Engineer: The target is an acyl carrier protein from Actinomycetes: MTQMNDNAPATRTLREEELTARVKDTVIAVLELDISREQLTEDTSLYSSFLGMDSMTLLHLLVTLEQEFGIEIDDEDVMNAEMKKVGSLIDLVGRLVVRDGAR
The starting binder is a nanobody: QVQLVESGGGLVQAGGSLRLSCAVSGRISRNLLVGWFRQAPGKEREFVAGIAWRPGFTYVADSAKGRFTISRDNAKNSVYLQMDSLKPEDTALYYCAAADVRTIFNIEDPSEFDYWGQGTQVTVSS

Backbone model:
């Protein structure tokens, strides 16, 4: 029997939670932050003095995200995403995972 | 497995300009980081500028800011250092160097770069 009520929103919600967690963990690891995933909110500015982001660290973060998710993040992707907040980064990665057929 | 060949050095008067080229060949990847270093007689190698093969990432040493510009031409697999407003203190042997960005934690540290060209001489007369 074909299950017509398999709920894509519930599957997407679990996948979205897993993706969010993976992105946050990557940020914490690359920036060597002494905080929990819950303390790194989506509204946190990527350029806040708390995070200590500089251009070299941003480059490392992008390369690490590409490896973690099997995606390619080009300058158009970064520019279009207006990489200001952690939430913007999560959204970018989520779109690129779908575009690139990644996990 | 990356080879680097510098060109464009020469003699120029103070206030003048030169453009250095670094032809990159071999296995080029998105993770490649290319830097220019220079070494004046009796001094250590000094970072000048760097550019990642990934677009949008350039780095310029304080001593070069406002005077030097680094750029890349993907069609020619080349990295350029445009040097303007040259000073006698810029006289040095200029090296192109490369590494995988994932192993670079201090871009100004030449020991972190794995591949080096043979250098091109820049001489700025007073």
């Amino acid at each position: 029997m074909t299950q017509m009520n398999d709920n894509a929103p519930a599957t997407r919600t679990l996948r979205e939670e897993e993706l969010t967690a993976r992105v946050k963990d990557t940020v914490i690891a690359v920036l060597e932050l002494d905080i929990s995933r819950e303390q790194l909110t989506e509204d946190t500015s990527l350029y806040s003095s708390f995070l200590g982001m500089d251009s070299m660290t941003l480059l490392h973060l992008l390369v690490t995200l590409e490896q973690e998710f099997g995606i390619e993040i080009d300058d158009e992707d970064v520019m279009n995403a207006e990489m200001k907040k952690v939430g913007s980064l999560i959204d970018l990665v989520g779109r690129l995972v779908v575009r690139d057929g990644a996990r | 497995q990356v080879q680097l060949v510098e060109s464009g050095g020469g003699l120029v008067q103070a206030g003048g300009s030169l453009r250095l080229s670094c032809a990159v060949s071999g296995r080029i990847s998105r993770n490649l980081l290319v830097g220019w270093f220079r070494q004046a007689p009796g001094k250590e190698r000094e970072f000048v500028a760097g550019i990642a093969w990934r677009p949008g990432f350039t780095y310029v040493a304080d001593s070069a800011k406002g005077r030097f510009t680094i750029s890349r031409d993907n069609a020619k697999n080349s990295v350029y250092l445009q040097m303007d407003s040259l000073k006698p203190e810029d006289t040095a042997l200029y090296y192109c160097a490369a590494a995988d960005v994932r192993t670079i934690f201090n871009i100004e540290d030449p020991s972190e770069f794995d591949y080096w060209g043979q250098g091109t001489q820049v001489t700025v007369s007073s």
How does it sit?

Analyst: Every structure and outcome here is computed, not measured. Numbering is sequential along each chain, without an antibody scheme. The binder's CDR2 and CDR3 cover a largely hydrophobic helical face running from target Ser55 to Val63. Beside it, binder Arg30 and Arg54 reach an acidic patch formed by target Glu66, Glu72 and Asp74.

Engineer: Take L33E, in CDR1, where the leucine only grazes target Met56. Should I expect better or worse binding?

Analyst: Far worse, with no reliable pose predicted. Leu33 contributes little direct contact, so the cost may come from putting a charge beside a hydrophobic surface or disturbing the loop.

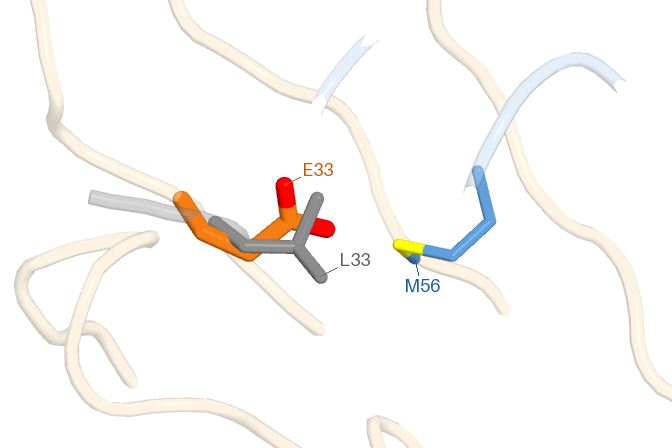
L33E near target Met56, with the old side chain gray, the new one orange and target residues blue. Throughout, dashed lines are the polar contacts of just the one model drawn; the text counts only contacts that most of the models share.

Engineer: In R30T/L33Y/R54E, Leu33 changes along with both arginines, which form salt bridges to target Glu66 and hydrogen-bond to the Ile73 backbone. Does that strengthen or weaken the complex?

Analyst: It greatly weakens the predicted complex, leaving no trustworthy pose. Removing both positive charges and facing the acidic patch with glutamate plausibly hurts, though the replacements can't be judged separately.

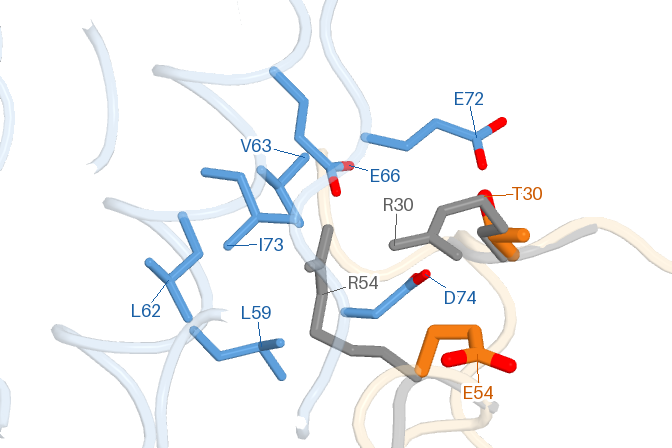
R54E and R30T laid onto the earlier pose, near target Glu66, Glu72 and Asp74.

Engineer: R54Y/Y59K/F105L changes that CDR2 arginine, the tyrosine against target Ser55 and Met56, and the CDR3 phenylalanine against target His60. Harmful or helpful?

Analyst: Very harmful, apparently: the model finds no convincing pose. A salt bridge and aromatic packing are given up together, so the blame is unassigned.

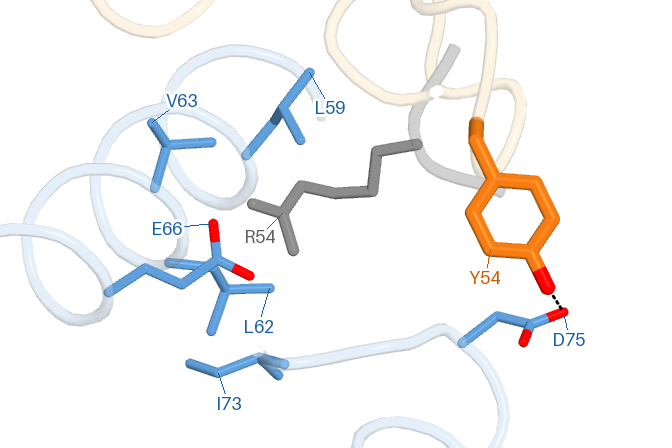
R54Y near target Leu59, Leu62 and Glu66.

Engineer: Arg102, in CDR3, rests on target Val63. Would R102S bind better if I ordered it?

Analyst: The prediction is about the same, so the starting design remains the incumbent. Ser102 makes a backbone hydrogen bond to target His60 while binder Val101 and Ile104 lose theirs, and binder Asn31 picks up Val63. The arginine seems dispensable.

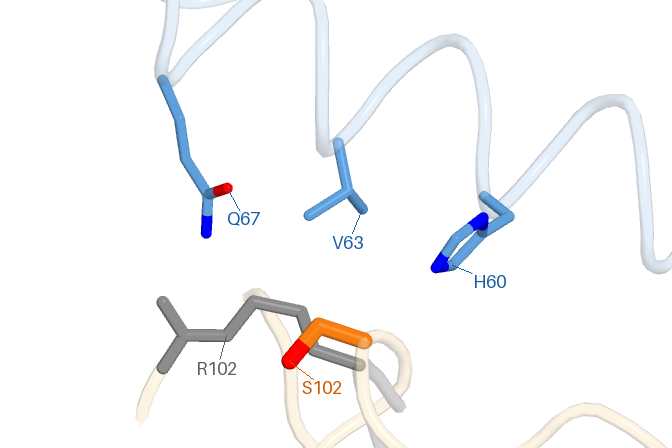
R102S near target His60, Val63 and Gln67.

Engineer: Pro55, in CDR2, just brushes target Asp75. What does P55M do to the complex?

Analyst: It strengthens it greatly in the prediction and becomes the incumbent. Met55 lies against target Leu59, Leu62, Glu66 and Ile73, probably filling hydrophobic space that proline couldn't reach. Binder Phe57 also gains target Ser55 and Val78, and framework Arg72 forms a salt bridge with target Asp75.

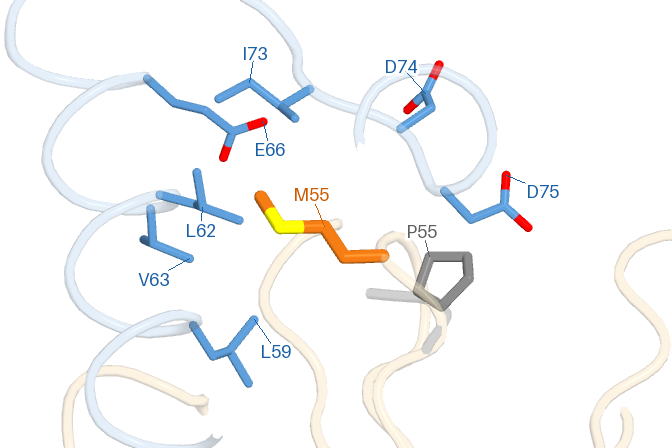
P55M among target Leu59, Leu62, Glu66 and Ile73.

Engineer: Now Arg30 pairs with target Glu72, Arg54 with Glu66 and Asp74, and Tyr59 contacts Ser55 and Met56. Does R30H/R54H/Y59V help or harm?

Analyst: It is predicted to harm. The histidines make hydrogen bonds to target Glu66 and the Ile73 backbone, but the salt bridges are gone, and Val59 keeps only Met56. Mostly neutral histidine probably suits an acidic patch less well, though the lost tyrosine may matter too.

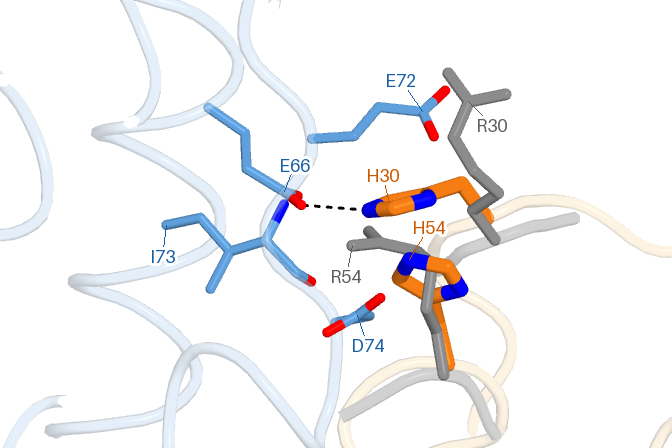
R54H and R30H near target Glu66, Glu72, Ile73 and Asp74.

Engineer: Back at the arginine on target Val63, is R102K better or worse?

Analyst: Neither; predicted binding is about level with the incumbent. Lys102 keeps Val63 and adds a hydrogen bond to target Gln67, perhaps too exposed to water to pay off.

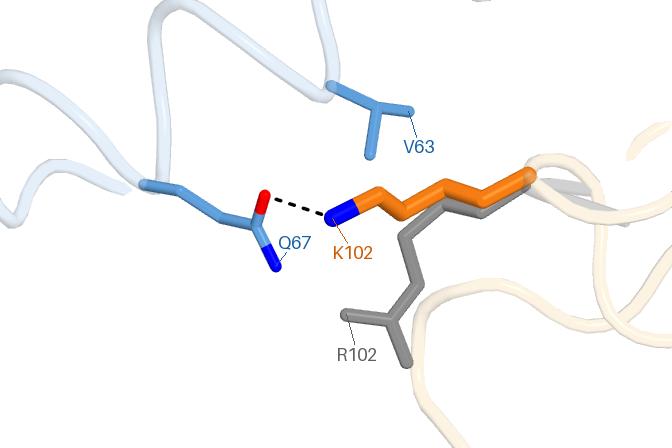
R102K beside target Val63 and Gln67.

Engineer: R30P/G56D/Y59V changes the partner of target Glu72, a CDR2 glycine skimming Asp75, and the tyrosine on Ser55 and Met56. Stronger or weaker?

Analyst: Much weaker by prediction, with no dependable pose. Aspartate could repel target Asp75, but the lost arginine and tyrosine are also suspects.

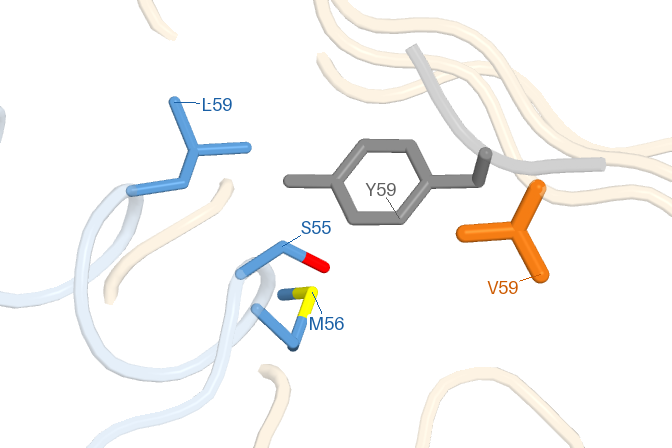
Y59V near target Ser55, Met56 and Leu59.

Engineer: Is G56S alone, at that glycine near target Asp75, harmful or helpful?

Analyst: Harmful, the model suggests. Serine still hardly meets Asp75, while binder Phe57 loses target Val78 and Tyr59 loses Ser55. The loop may shift without gaining anything in return.

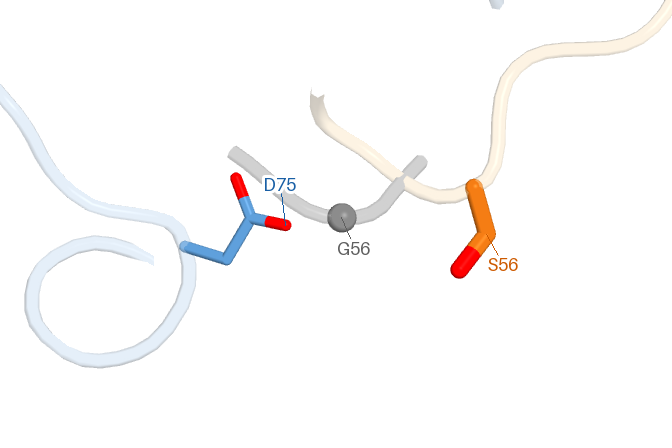
G56S beside target Asp75.

Engineer: Met55 sits against target Leu59, Leu62, Glu66 and Ile73. Should I order M55R over the incumbent?

Analyst: No, predicted binding drops sharply. Arg55 gains a salt bridge to target Glu66 and a hydrogen bond to the Ile73 backbone, but keeps its packing only with Leu62. Binder Phe57 and Tyr59 lose contacts too. Hydrophobic filling seems worth more here than another charge pair.

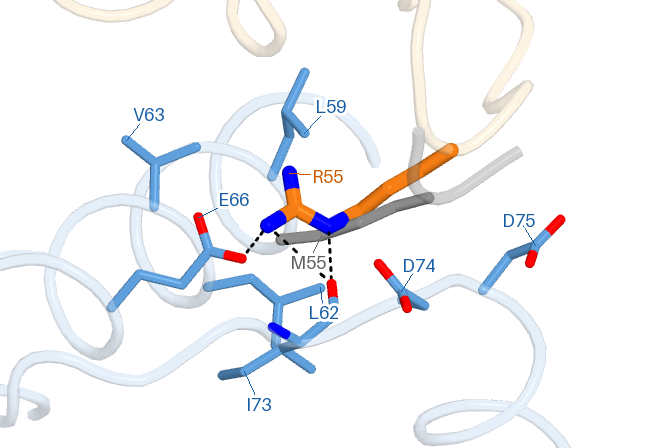
M55R among target Leu59, Leu62, Glu66 and Ile73.

Engineer: R30V/R102L replaces the arginines on target Glu72 and Val63. Does the complex strengthen or weaken?

Analyst: It strengthens in the prediction, making this the incumbent. Val30 has no lasting target contact, while Leu102 covers target His60 and Val63. Binder Asn31 gains Val63, and Tyr59 gains target Leu59. Leucine's nonpolar packing is a plausible cause, but neither replacement is isolated.

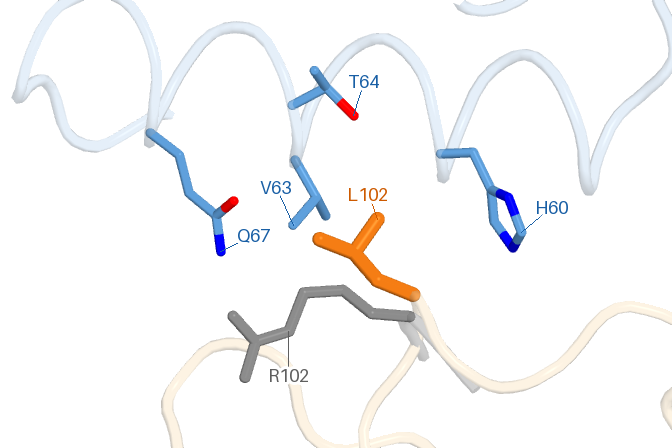
R102L near target His60 and Val63.

Engineer: Arg54 now pairs with target Glu66, hydrogen-bonds to the Ile73 backbone and leans on Asp74. Does R54T help or hurt?

Analyst: It apparently hurts badly, and no credible pose is predicted. With valine at position 30, this probably removes the last arginine holding that side of the acidic patch.

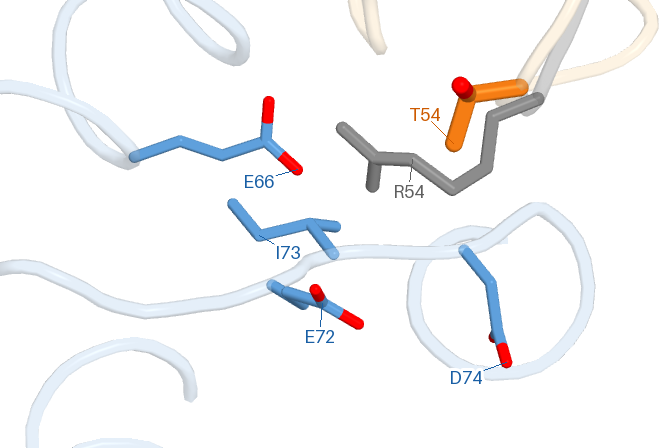
R54T laid onto the earlier pose, near target Glu66, Ile73 and Asp74.

Engineer: Phe57 covers target Leu58, Leu59 and Leu62, Tyr59 contacts Ser55, Met56 and Leu59, and CDR3's Ile107 has no consistent partner. Would F57N/Y59T/I107V bind better or worse?

Analyst: Far worse, according to the model, which can't settle on a pose. Small polar side chains likely cover the hydrophobic face poorly compared with aromatic rings, though individual effects are unknown.

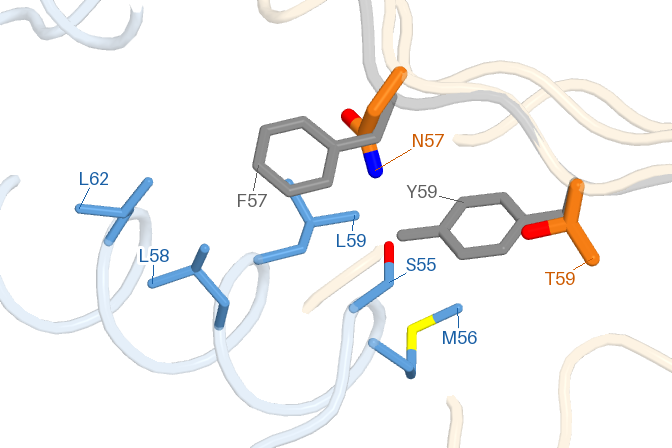
F57N and Y59T laid onto the earlier pose, near target Ser55, Met56, Leu58, Leu59 and Leu62.

Engineer: In V30R/R54T/G56P, the valine and glycine have no stable target contacts, and Arg54 holds target Glu66, Ile73 and Asp74. Is the complex stronger or weaker?

Analyst: Much stronger in the prediction, and this becomes the incumbent. The restored Arg30 forms salt bridges with target Glu66, Glu72 and Asp74 and hydrogen-bonds to the Ile73 backbone. Thr54 bonds backbone to backbone with target Asp75, Pro56 nestles against Asp75, Val78 and Met79, and Met55 now reaches Val78.

Since R54T alone fares so poorly, context matters. Arg30 plausibly takes over the acidic patch while proline adds packing and stiffens the loop, but their shares can't be separated.

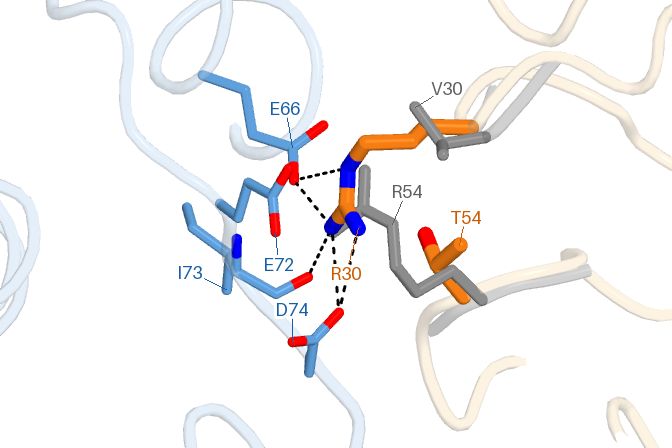
R54T and V30R near target Glu66, Glu72, Ile73 and Asp74.

Engineer: Asn31, in CDR1, touches target Val63. Is N31T helpful or harmful?

Analyst: Neither, as predicted, so the incumbent stays. Threonine keeps Val63, suggesting either small side chain serves. Binder Phe105 loses target His60 at no evident cost.

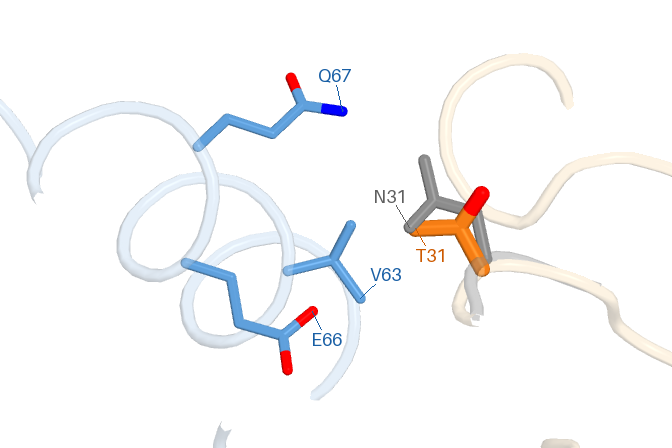
N31T near target Val63, Glu66 and Gln67.

Engineer: N31W/T54Q/V101Y changes that asparagine, the threonine bonded to target Asp75, and the CDR3 valine on Leu59, His60 and Val63. Is it worth ordering?

Analyst: Predicted binding is far worse. Trp31 adds contacts with target Glu66 and Gln67, and Gln54 keeps the backbone bond. But Tyr101 trades His60 and Val63 for Met56, and binder Tyr59 loses its hydrogen bonds to target Ser55. The added bulk may pry the loops out of position.

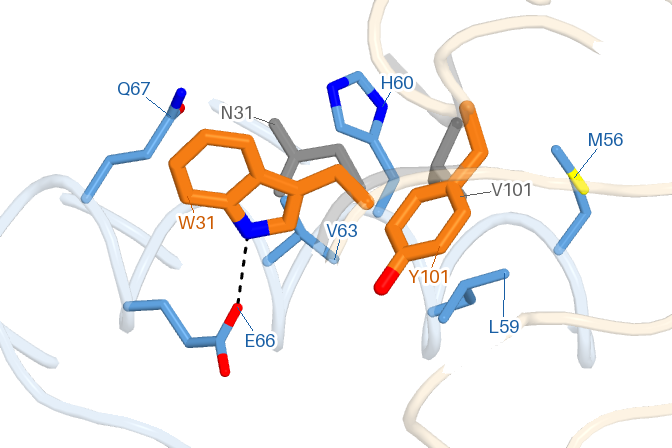
V101Y and N31W near target Met56, Leu59, His60, Val63 and Glu66.

Engineer: Phe57 now spans target Leu58, Leu59, Leu62 and Val78, and Phe105 meets His60. Does F57V/F105L strengthen or weaken things?

Analyst: It weakens the modelled complex greatly. Val57 reaches only target Leu59, Leu105 makes no sustained contact, and Met55 loses Val78. Both replacements stay hydrophobic, so size and shape seem to matter. I suspect position 57 more, since the Phe105 contact lapses harmlessly with N31T.

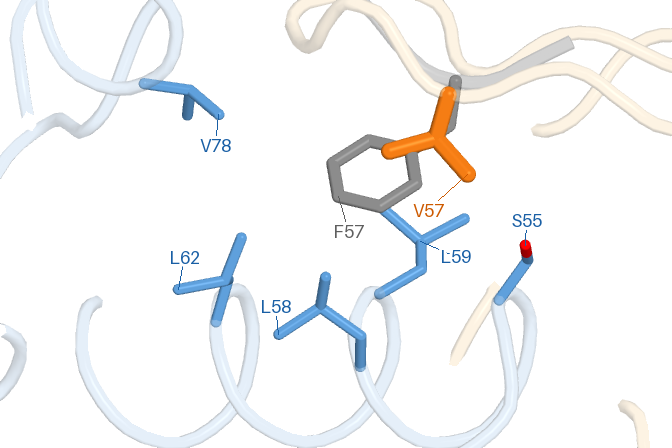
F57V near target Leu58, Leu59, Leu62 and Val78.

Engineer: R30Y/P56I/Y59M changes the arginine on the acidic patch, the proline on target Asp75, Val78 and Met79, and the tyrosine hydrogen-bonded to Ser55. Helpful or harmful?

Analyst: Very harmful, by the prediction. Tyr30 merely lies against target Glu66, Ile56 keeps Asp75 and Met79 but misses Val78, and Met59 scarcely reaches Ser55. Binder Phe57 also slips off Leu58 and Leu62. Lost salt bridges and disturbed packing could both contribute.

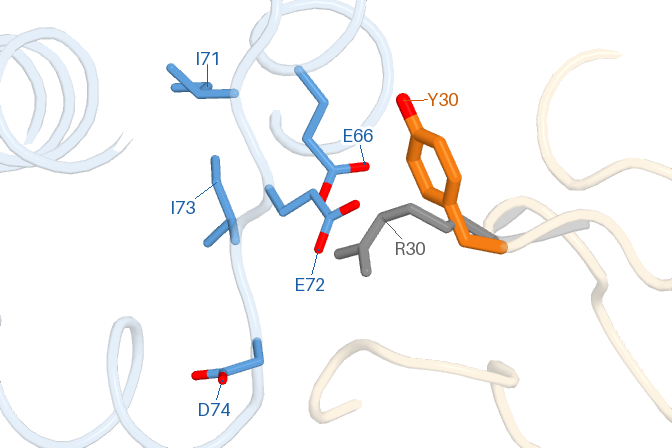
R30Y near target Glu66, Glu72, Ile73 and Asp74.

Engineer: Met55 now touches target Leu59, Leu62, Val63, Glu66, Ile73 and Val78. Would M55L bind better or worse?

Analyst: Worse, in the prediction. Leucine retains Leu59, Leu62 and Ile73 but misses the rest, while binder Thr54 loses its bond to target Asp75 and Pro56 loses Met79. Methionine's longer, flexible chain probably fits this pocket better than a branched one.

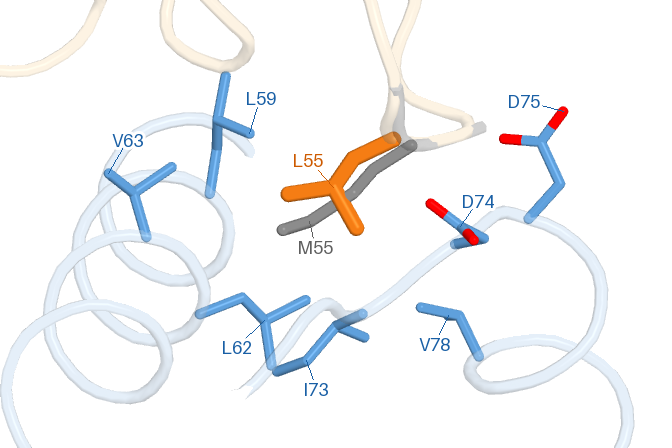
M55L among target Leu59, Leu62, Ile73 and Val78.

Engineer: Which design comes out best overall?

Analyst: The one carrying R54T/P55M/G56P/R102L, with a confidently modelled interface and far better predicted binding than the start: QVQLVESGGGLVQAGGSLRLSCAVSGRISRNLLVGWFRQAPGKEREFVAGIAWTMPFTYVADSAKGRFTISRDNAKNSVYLQMDSLKPEDTALYYCAAADVLTIFNIEDPSEFDYWGQGTQVTVSS

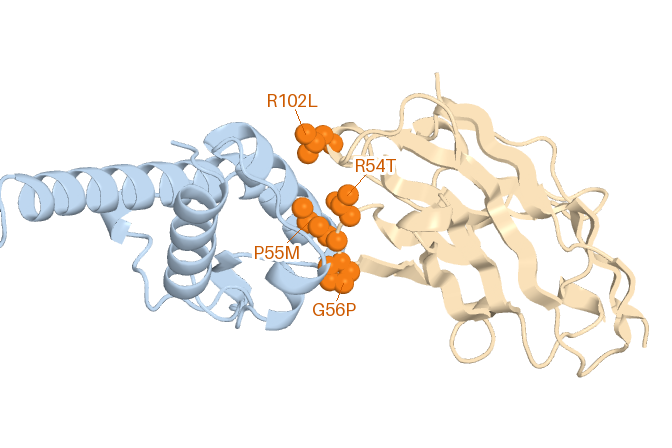
The final complex, with the target pale blue, the binder pale orange and side chains that differ from the start as orange spheres.

Engineer: So what does this target want from a binder?

Analyst: The predictions favor close hydrophobic packing around target Leu59, Leu62, Ile73 and Val78, supplied by methionine at binder position 55 and a large ring like Phe57. In the best design, Pro56 extends that cover to target Met79, and Tyr59 combines packing with hydrogen bonds to Ser55. Binder Val101, Leu102 and Ile104 cover target Met56, His60 and Val63, though position 102 also tolerates polar residues and position 31 accepts asparagine or threonine.

They also favor an arginine facing target Glu66, Glu72 and Asp74. It can come from binder position 30 or 54, and the best design uses Arg30 with Thr54. They argue against losing both arginines, putting glutamate at 33 or serine at 56, swapping Met55 for arginine or leucine, and, less certainly, shrinking the aromatics at 57 and 59 or adding bulk at 31 and 101 together.